The starting design was a 125-residue nanobody that sat against a patch of loops and strands on NirD, the small subunit of a bacterial nitrite reductase. All the structures and binding outcomes described here were predicted by computer, and none was measured in an experiment.

Target sequence: MADFMKVARTSDIPPGSGKTFEVGDKPIAVFNCDGTFYAIDDTCPHQGGPLGEGEVVGTVVTCPWHEWSYDVRSGVNTDDPTCKVSAYPVKVEGGDVLVAV

Starting nanobody: QLQLQESGPGLVKPSETLSLTCTVSGGSVSTWKYNWGWIRQPPGKGLEWIGHILDREFTSYNPSLENRVTISVDTSKNQFSLKLSSVTAADTAVYYCARAPYGKPPENLDNFDYRGQGTLVTVSS

In silico complex, binder last:
């Protein structure tokens, strides 16, 4: 059973944005979509770009390198359903964002 | 203190495989925080990015070379390597291994923060 780890305060990730965090010795992107938080692998499977630094529109993040886009809730590429990154459980407790990887 | 050291044969015959190893000391090759790459400079020409590998897993190669290049990691020896197949005289160059921070595009050579001293590889009969 993977343990939840505190990665941030909710205030560290403004609504409509994402940020890259080290969680369990790997980079995880965490997104705040109108107060609901989601977590996926940070490393874009195309060429390794950092998804947590991508532009977020709704629940879709676009990788800043070659503009591949992913649904942050599922990790699935918006144009190719066979392309995905892993998504991870997130919970919020007392203003802390916790992720289980 | 981080150091990168290239090793391998300085002379390779045409059509054979160029094989180089970079030994990393003062840091771990097995980390998500850095890309480990290869660069070369042919005689009288500028630097050319060959490719890189992130955390043993994500490789990216210069499109002009991609069908001939393999970059891999040996974590037990804290090394990463370059294999360039089917070489010709055009592959004669000084080869450098290098490190770049995660999240920076490695095709921009300014993003490499450490580089080895370089090793000349000559492709000749």
């Amino acid at each position: 059973m993977a343990d939840f780890m505190k990665v941030a305060r909710t205030s560290d990730i403004p609504p409509g944005s994402g940020k890259t965090f080290e969680v369990g010795d790997k980079p995880i992107a965490v997104f705040n979509c109108d107060g609901t938080f989601y977590a996926i692998d940070d490393t874009c499977p195309h060429q390794g770009g950092p998804l947590g630094e991508g532009e977020v529109v709704g629940t879709v993040v676009t990788c800043p390198w070659h503009e591949w886009s992913y649904d942050v809730r599922s990790g699935v590429n918006t144009d190719d359903p066979t392309c995905k990154v892993s998504a991870y459980p997130v919970k919020v407790e007392g203003g802390d964002v916790l992720v289980a990887v | 203190q981080l150091q990168l050291q290239e090793s391998g044969p300085g002379l390779v015959k045409p059509s054979e495989t160029l094989s180089l190893t970079c030994t990393v000391s003062g840091g771990s090759v097995s980390t998500w925080k850095y890309n480990w790459g290869w660069i070369r400079q042919p005689p009288g020409k500028g630097l050319e990015w060959i490719g890189h590998i992130l955390d043993r897993e994500f490789t990216s190669y210069n499109p002009s070379l991609e069908n001939r290049v393999t970059i891999s990691v040996d974590t037990s020896k804290n090394q990463f390597s370059l294999k360039l197949s089917s070489v010709t005289a055009a592959d004669t160059a000084v080869y450098y291994c290098a490190r770049a921070p995660y999240g920076k595009p490695p095709e921009n050579l300014d993003n490499f923060d450490y580089r080895g001293q370089g090793t000349l590889v000559t492709v000749s009969s």

Residues are numbered sequentially along each chain, not by an antibody scheme. All three of the nanobody's binding loops, or CDRs, reached the target. In CDR1, Trp32 lay against NirD's Glu22, Lys26 and Pro27, and Lys33 formed a salt bridge with that glutamate. In CDR2, Phe58 rested on the target's Thr43 and Ser60 hydrogen-bonded to its Gln47. In CDR3, Tyr102 sat against NirD's Pro27 and Pro50 and hydrogen-bonded to its Asp42 and Thr43, while Pro105 and Pro106 leaned on its Trp65. In each round, a script mutated the best design so far, called the baseline.

Round 1 made K33R, exchanging the lysine that paired with the target's Glu22 for another positive residue. The variant ranked about level with the baseline and was not kept. Arginine formed the same salt bridge, which suggests that either side chain could supply the charge.

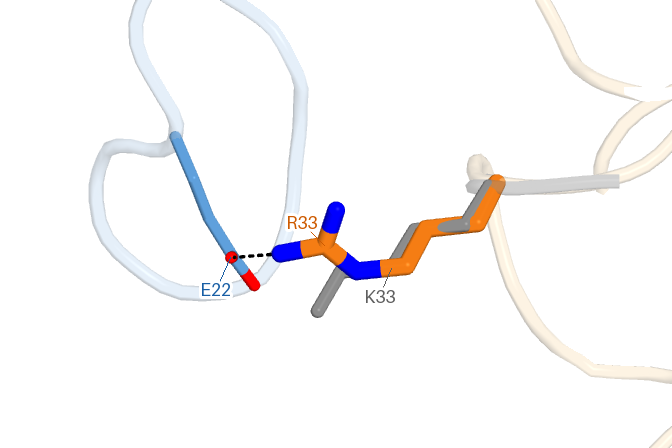
K33R beside target Glu22, with the old side chain in gray, the new one in orange and target residues in blue. Here and below, any dashes link polar atoms that lie close in one sampled model; the text counts only contacts that most of the models share.

Round 2 tried Y102H+G103H in CDR3. The tyrosine had engaged the target's Pro27, Pro50, Asp42 and Thr43, while the glycine only grazed its Pro50 and Trp65. The pair scored far below the baseline. No reliable pose emerged, so there were no new contacts to read. Histidine has a shorter reach than tyrosine and much more bulk than glycine, and either change could have spoiled the fit.

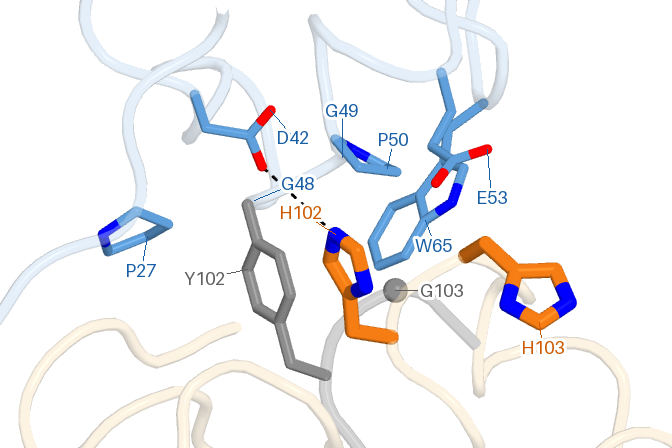
Y102H+G103H among target Pro27, Asp42, Pro50, Glu53 and Trp65.

In round 3, K104M removed the charge from a CDR3 residue that just brushed the target's Trp65. The mutation was predicted to be harmless but no help, and the baseline stood. Methionine can lie well against an aromatic ring, but here it made only the same glancing contact, so the position appeared to contribute little.

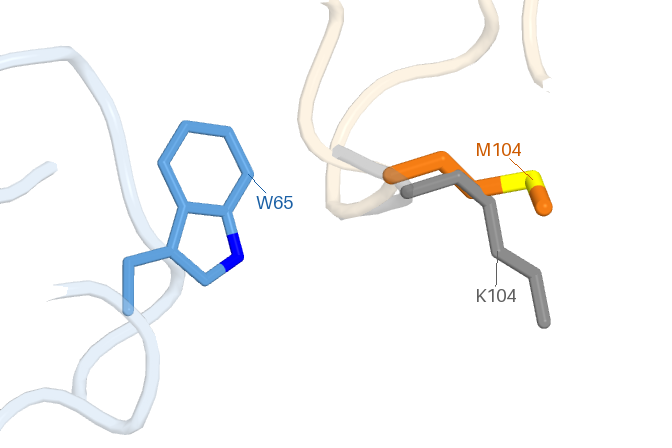
K104M near target Trp65.

Round 4 combined Y102P+P105T, replacing the tyrosine bonded to NirD's Asp42 and Thr43 and a proline resting on its Trp65. This design came out far behind in the prediction and could not be placed on the target with confidence. Proline cannot make tyrosine's side-chain hydrogen bonds, and adding one proline while removing another may have reshaped the loop. The two effects could not be separated.

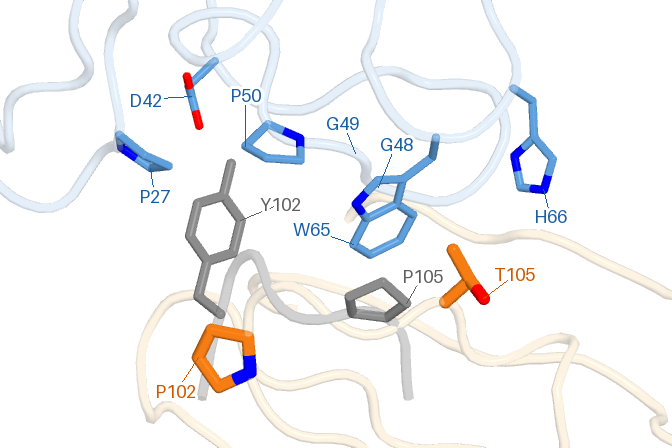
Y102P+P105T with target Pro27, Asp42, Pro50, Trp65 and His66.

Round 5 made Y102N alone, putting a small amide in place of the ring that lay against the target's Pro27 and Pro50. It ranked far lower, again without a dependable pose. Changing this one residue was therefore enough to undo the modelled complex. Asparagine can form hydrogen bonds, but it was probably too short to reach the tyrosine's partners and offered the prolines little surface.

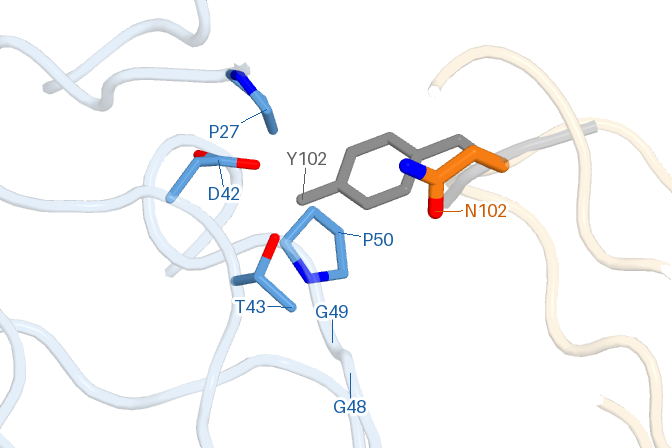
Y102N laid onto the baseline's pose, near target Pro27, Asp42, Thr43 and Pro50.

Round 6 reversed a charge with E107R, at a CDR3 position in faint contact with the target's His66. The prediction hardly moved, and the glutamate stayed. Arginine only skimmed NirD's Trp65 and His66. With neither side chain firmly engaged, the sign of the charge seemed to matter little in this design.

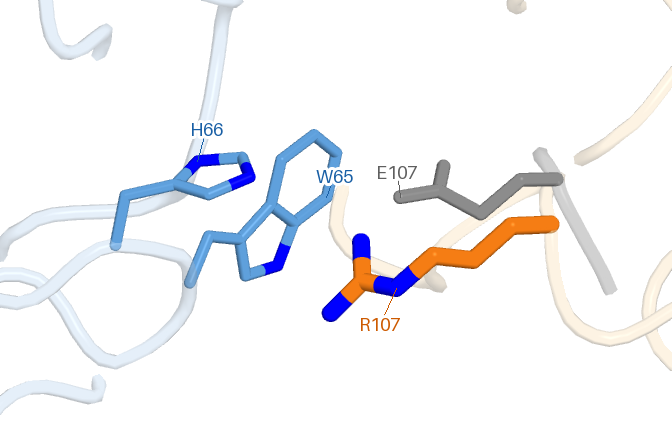
E107R beside target Trp65 and His66.

Round 7 introduced P105R, replacing one of the prolines that leaned on the target's Trp65. The variant ranked higher and became the baseline. Arg105 still lay against that tryptophan and added hydrogen bonds to the backbone of NirD's Pro64 and Trp65. The gain likely came from doing both jobs: arginine's long chain and flat tip can cover an aromatic ring, and the tip can donate hydrogen bonds to backbone carbonyls, which proline cannot.

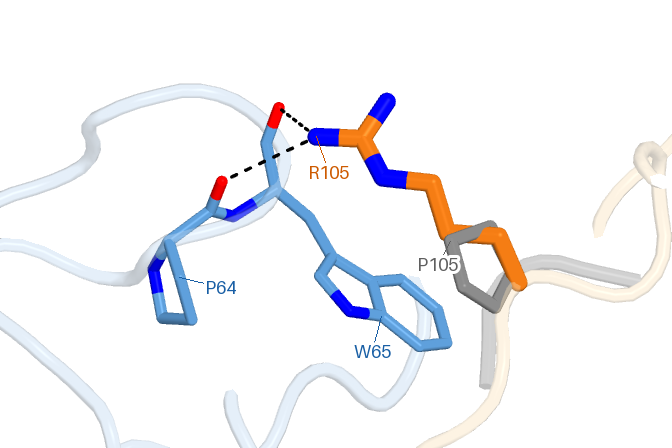
P105R with target Pro64 and Trp65.

With Arg105 in place, round 8 tried Y102S+G103L. It shrank the residue that spanned the target's Pro27 and Pro50 and enlarged the glycine lying just beside its Pro50 and Trp65. The combination was predicted to be very harmful and gave no trustworthy pose. Serine retains a hydroxyl but holds it much closer to the backbone, a plausible cause, although the leucine may also have interfered.

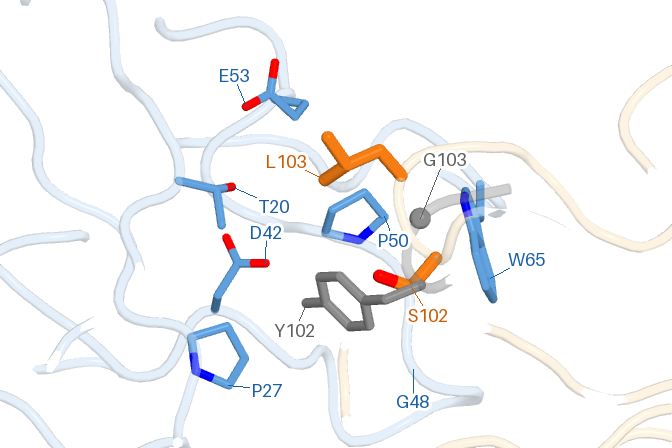
Y102S+G103L among target Pro27, Asp42, Pro50, Glu53 and Trp65.

Round 9 made K33R+L54F, revisiting the partner of NirD's Glu22 and enlarging a CDR2 leucine that lightly touched its Thr43 and Gly48. The result scored about the same as the baseline, so neither mutation was carried forward. Arg33 kept the salt bridge, and Phe54 spread over the target's Thr43, Pro45, Gln47 and Gly48. Other contacts appeared too, including a hydrogen bond from the binder's His52 to the backbone of target Gln47. However, the binder's Phe58 lost its hold on NirD's Thr43 and Pro45, so one ring may simply have taken over the other's surface.

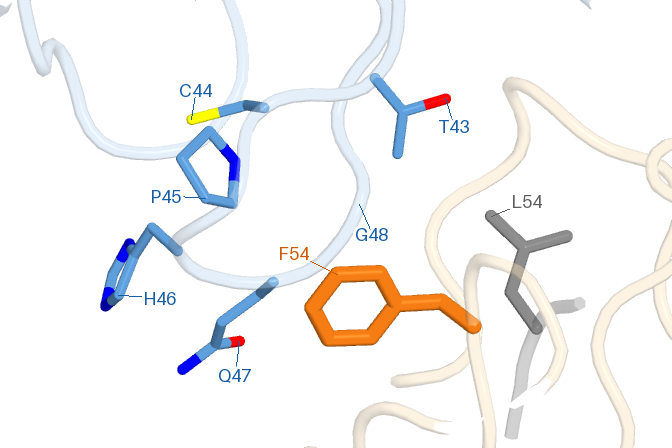
L54F against the target stretch from Thr43 to Gly48.

Round 10 tested R56L at a CDR2 position with no lasting contact to the target. It came out roughly even and was set aside. Leucine found no steady partner either, as would be expected for a side chain outside the interface.

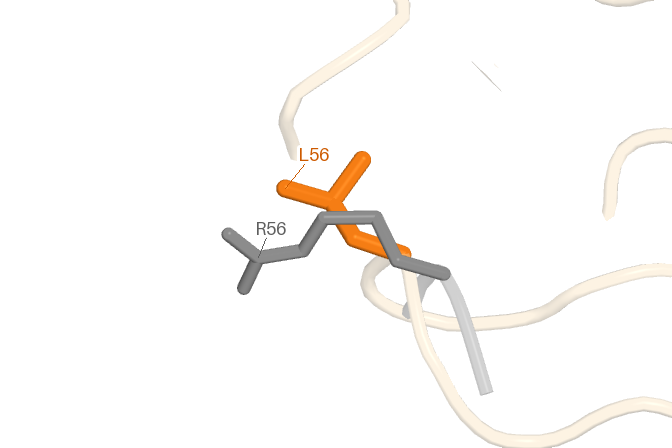
R56L, with no target residue close enough to be drawn.

Round 11 paired G103A+R105F. The glycine had barely reached the target, whereas the arginine covered NirD's Trp65 and bonded to the backbone there. The variant ranked lower and was dropped. Ala103 settled against the target's Pro50, and Phe105 against its Trp65 and His66, but the backbone hydrogen bonds were gone. Their loss may have outweighed the added nonpolar contact, though a cost from the alanine could not be excluded.

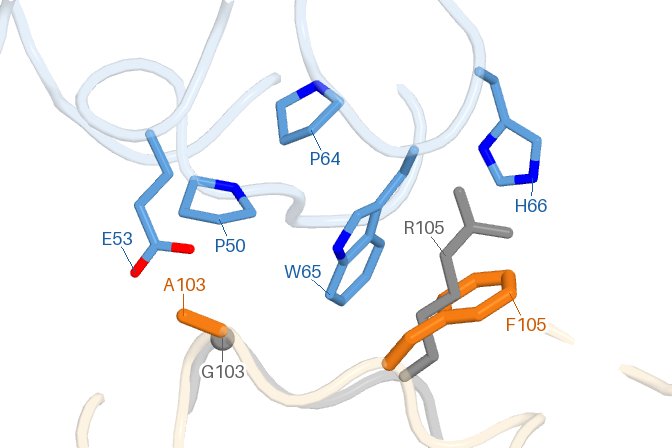
G103A+R105F with target Pro50, Glu53, Pro64, Trp65 and His66.

In round 12, R105G removed the whole side chain that engaged the target's Pro64 and Trp65. This scored below the baseline. Glycine made only a passing contact with the tryptophan, and a new contact between the binder's Tyr102 and target Asp42 did not compensate. The likely cost was the loss of both ring coverage and hydrogen bonding, perhaps along with a floppier loop.

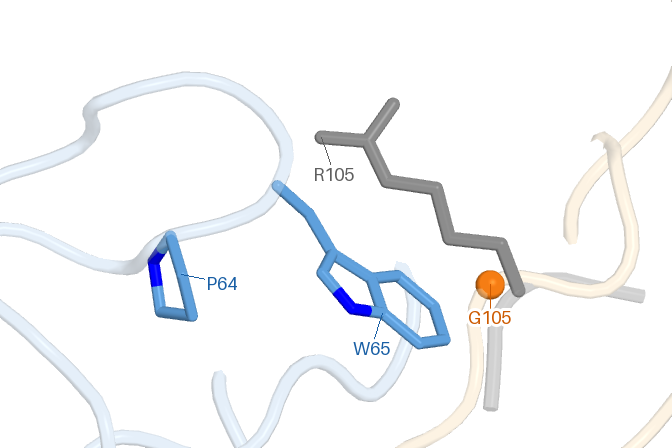
R105G near target Pro64 and Trp65.

Round 13 changed CDR2 with D55R+F58I. The aspartate had no stable partner on NirD, while the phenylalanine lay over its Thr43, Pro45 and Gly48. The pair came out ahead in the prediction, and both mutations joined the baseline. Arg55 formed a salt bridge with the target's Asp41, hydrogen-bonded to its Thr43 and rested against that threonine and Pro27. Ile58 sat on NirD's Thr43 and Gln47. Nearby, the binder's Leu54 and Tyr102 closed in on target Gly48 and Thr43, respectively. Swapping a negative charge for a positive one near an acidic stretch is an appealing explanation, but the smaller isoleucine may also have let the loop settle, and neither mutation was tested alone.

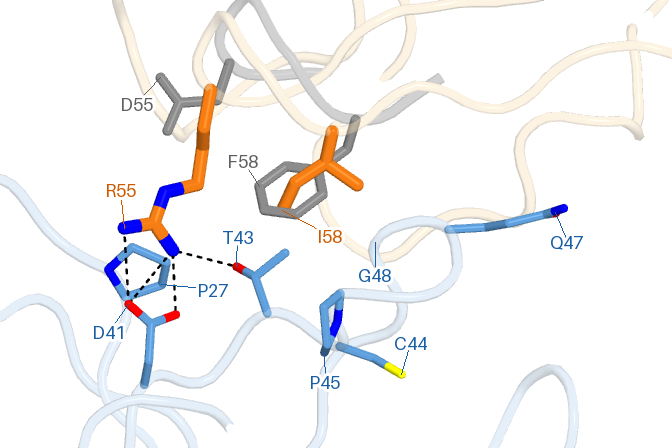
D55R+F58I with target Pro27, Asp41, Thr43, Pro45 and Gln47.

Round 14 tried L54G+G103V, removing the leucine that now rested on the target's Gly48 and adding a branched side chain at the edge of its Pro50 and Trp65. The design ranked far lower, and its placement on NirD was uncertain. Valine may have crowded CDR3 or disfavored a backbone shape open to glycine, or the missing leucine may have left a gap.

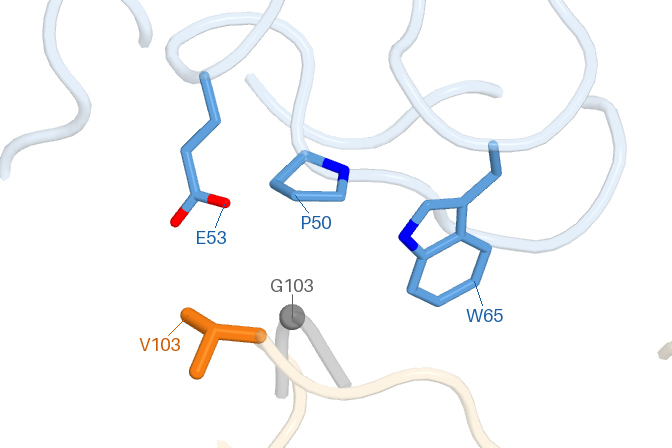
G103V laid onto the baseline's pose, near target Pro50, Glu53 and Trp65.

Round 15 made Y102R, where the tyrosine lay against NirD's Pro27, Thr43 and Pro50 and bonded to its Asp42 and Thr43. The variant scored far below the baseline, with no convincing pose. Length and a positive charge near an aspartate were evidently not enough, perhaps because a flexible arginine could not fill the space as a rigid ring did.

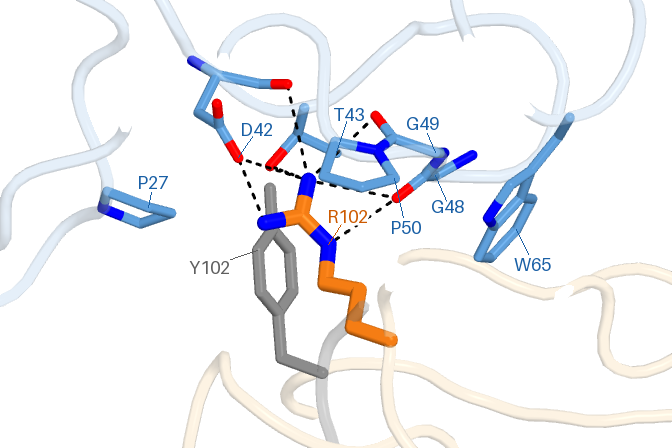
Y102R among target Pro27, Asp42, Thr43, Pro50 and Trp65.

Round 16 brought R55Y+G103S, altering the arginine that engaged the target's Asp41, Thr43 and Pro27 and the glycine that skirted its Pro50 and Trp65. Together they were predicted to be harmful and were not kept. Tyr55 still touched NirD's Pro27 and hydrogen-bonded to its Thr43, but could form no salt bridge. Ser103 merely brushed the target's Pro50, Glu53 and Trp65. The lost charge may explain the decline, although giving up the glycine could also have contributed.

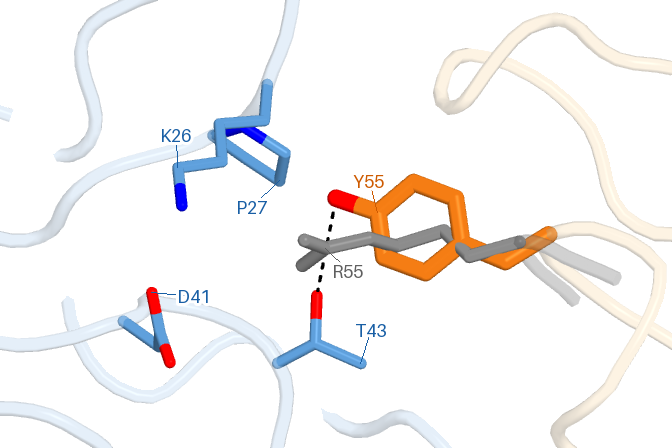
R55Y with target Lys26, Pro27, Asp41 and Thr43.

In round 17, Y102V put a compact hydrophobic residue in place of the tyrosine that linked the target's Pro27 and Pro50 with its Asp42 and Thr43. It came out far behind, and no pose could be assigned with confidence. Nonpolar character alone apparently did not suffice, since valine has neither tyrosine's reach nor its hydroxyl.

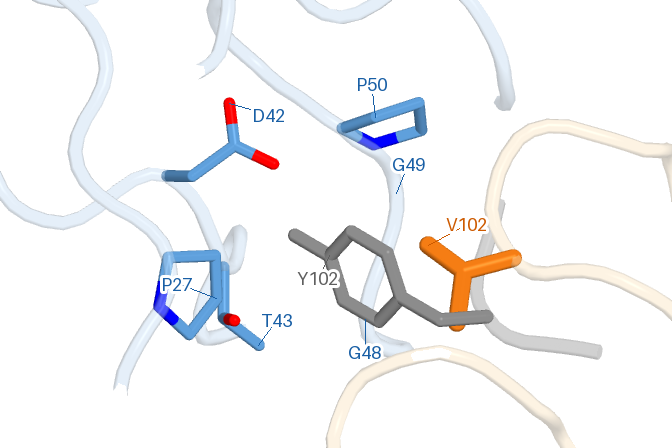
Y102V among target Pro27, Asp42, Thr43 and Pro50.

Round 18 tested R105A, shortening an arginine that in this baseline covered NirD's Trp65 and bonded to the backbone of its Pro64. The alanine version ranked lower, so arginine stayed. Ala105 still touched the tryptophan but made no hydrogen bond. As with proline and phenylalanine, contact with the ring seemed to supply only part of what arginine offered.

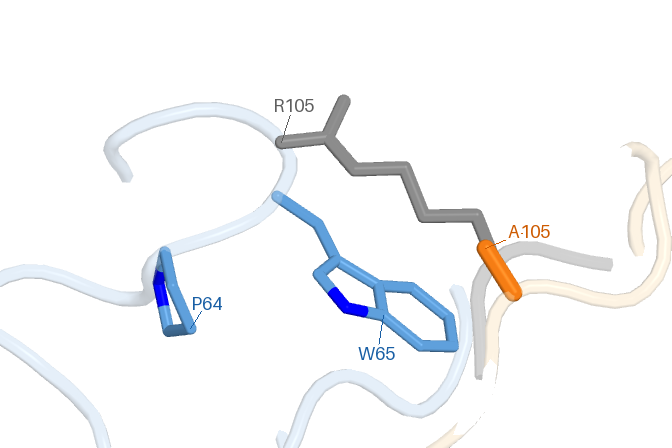
R105A beside target Pro64 and Trp65.

Round 19 made S60G, removing a CDR2 side chain that lay against the target's Gln47 and hydrogen-bonded to it. The variant scored above the baseline and was kept. Gly60 hardly touched the glutamine, but contacts shifted elsewhere. The binder's His52 gained a hydrogen bond to the backbone of target Gln47, and its Arg105 and Glu107 both bonded to target His66. Meanwhile, Arg55 lost its salt bridge to NirD's Asp41 and its close fit against Thr43, and Arg105 let go of the backbone of target Pro64. Glycine may have allowed the nanobody to reseat itself, but these mixed gains and losses did not clearly explain the improvement.

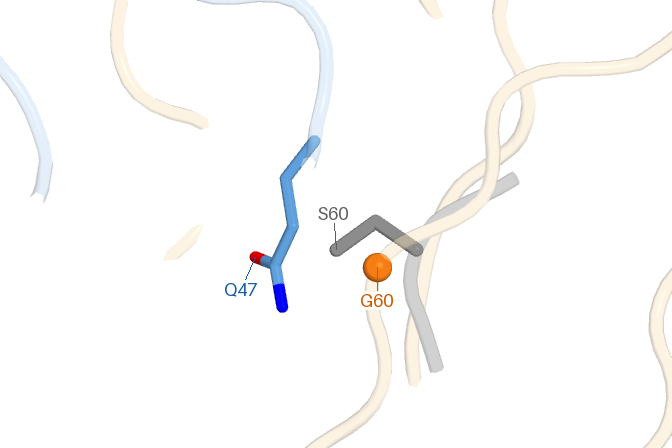
S60G beside target Gln47.

That design was the best overall. It carried D55R+F58I+S60G+P105R, ranked far higher than the starting nanobody and had a confidently predicted interface.

Final nanobody: QLQLQESGPGLVKPSETLSLTCTVSGGSVSTWKYNWGWIRQPPGKGLEWIGHILRREITGYNPSLENRVTISVDTSKNQFSLKLSSVTAADTAVYYCARAPYGKRPENLDNFDYRGQGTLVTVSS

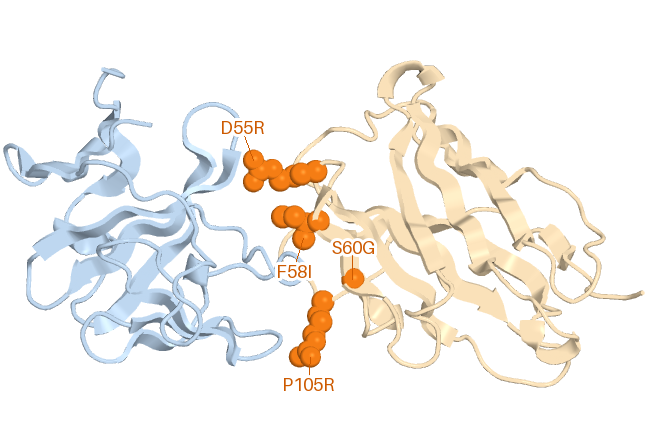
The whole final complex, with NirD in pale blue, the nanobody in pale orange and the side chains that differ from the start as orange spheres.

For this face of NirD, the predictions favor above all a tyrosine at binder position 102, with its ring against the target's Pro27 and Pro50 and hydrogen bonds to its Asp42 and Thr43. Every design that replaced it ranked far lower, although none separated the value of the ring from that of the hydroxyl. At binder position 105 they favor arginine, which can both cover the target's Trp65 and hydrogen-bond to the surrounding loop. The binder's Trp32, lying on target Glu22 and Asp25 through Pro27, and its Pro106, on target Trp65, also carried contacts, as did its His52, but none of these was varied.

In CDR2, the predictions favor Arg55 together with Ile58 around the target's Thr43, and glycine over serine at position 60. The salt bridge to NirD's Asp41 was absent from the best design, so it should not be taken as a requirement. Binder position 54 accepted either leucine or phenylalanine, and positions 33, 56, 104 and 107 tolerated the swaps tried, though Glu107 later found a partner in target His66.

The changes to avoid, on these predictions, are replacing the binder's Tyr102 and trading its Arg105 for a small or purely nonpolar residue. Its Gly103 is also best left alone: every design with a side chain there fell behind, although each carried a second mutation that could have been responsible.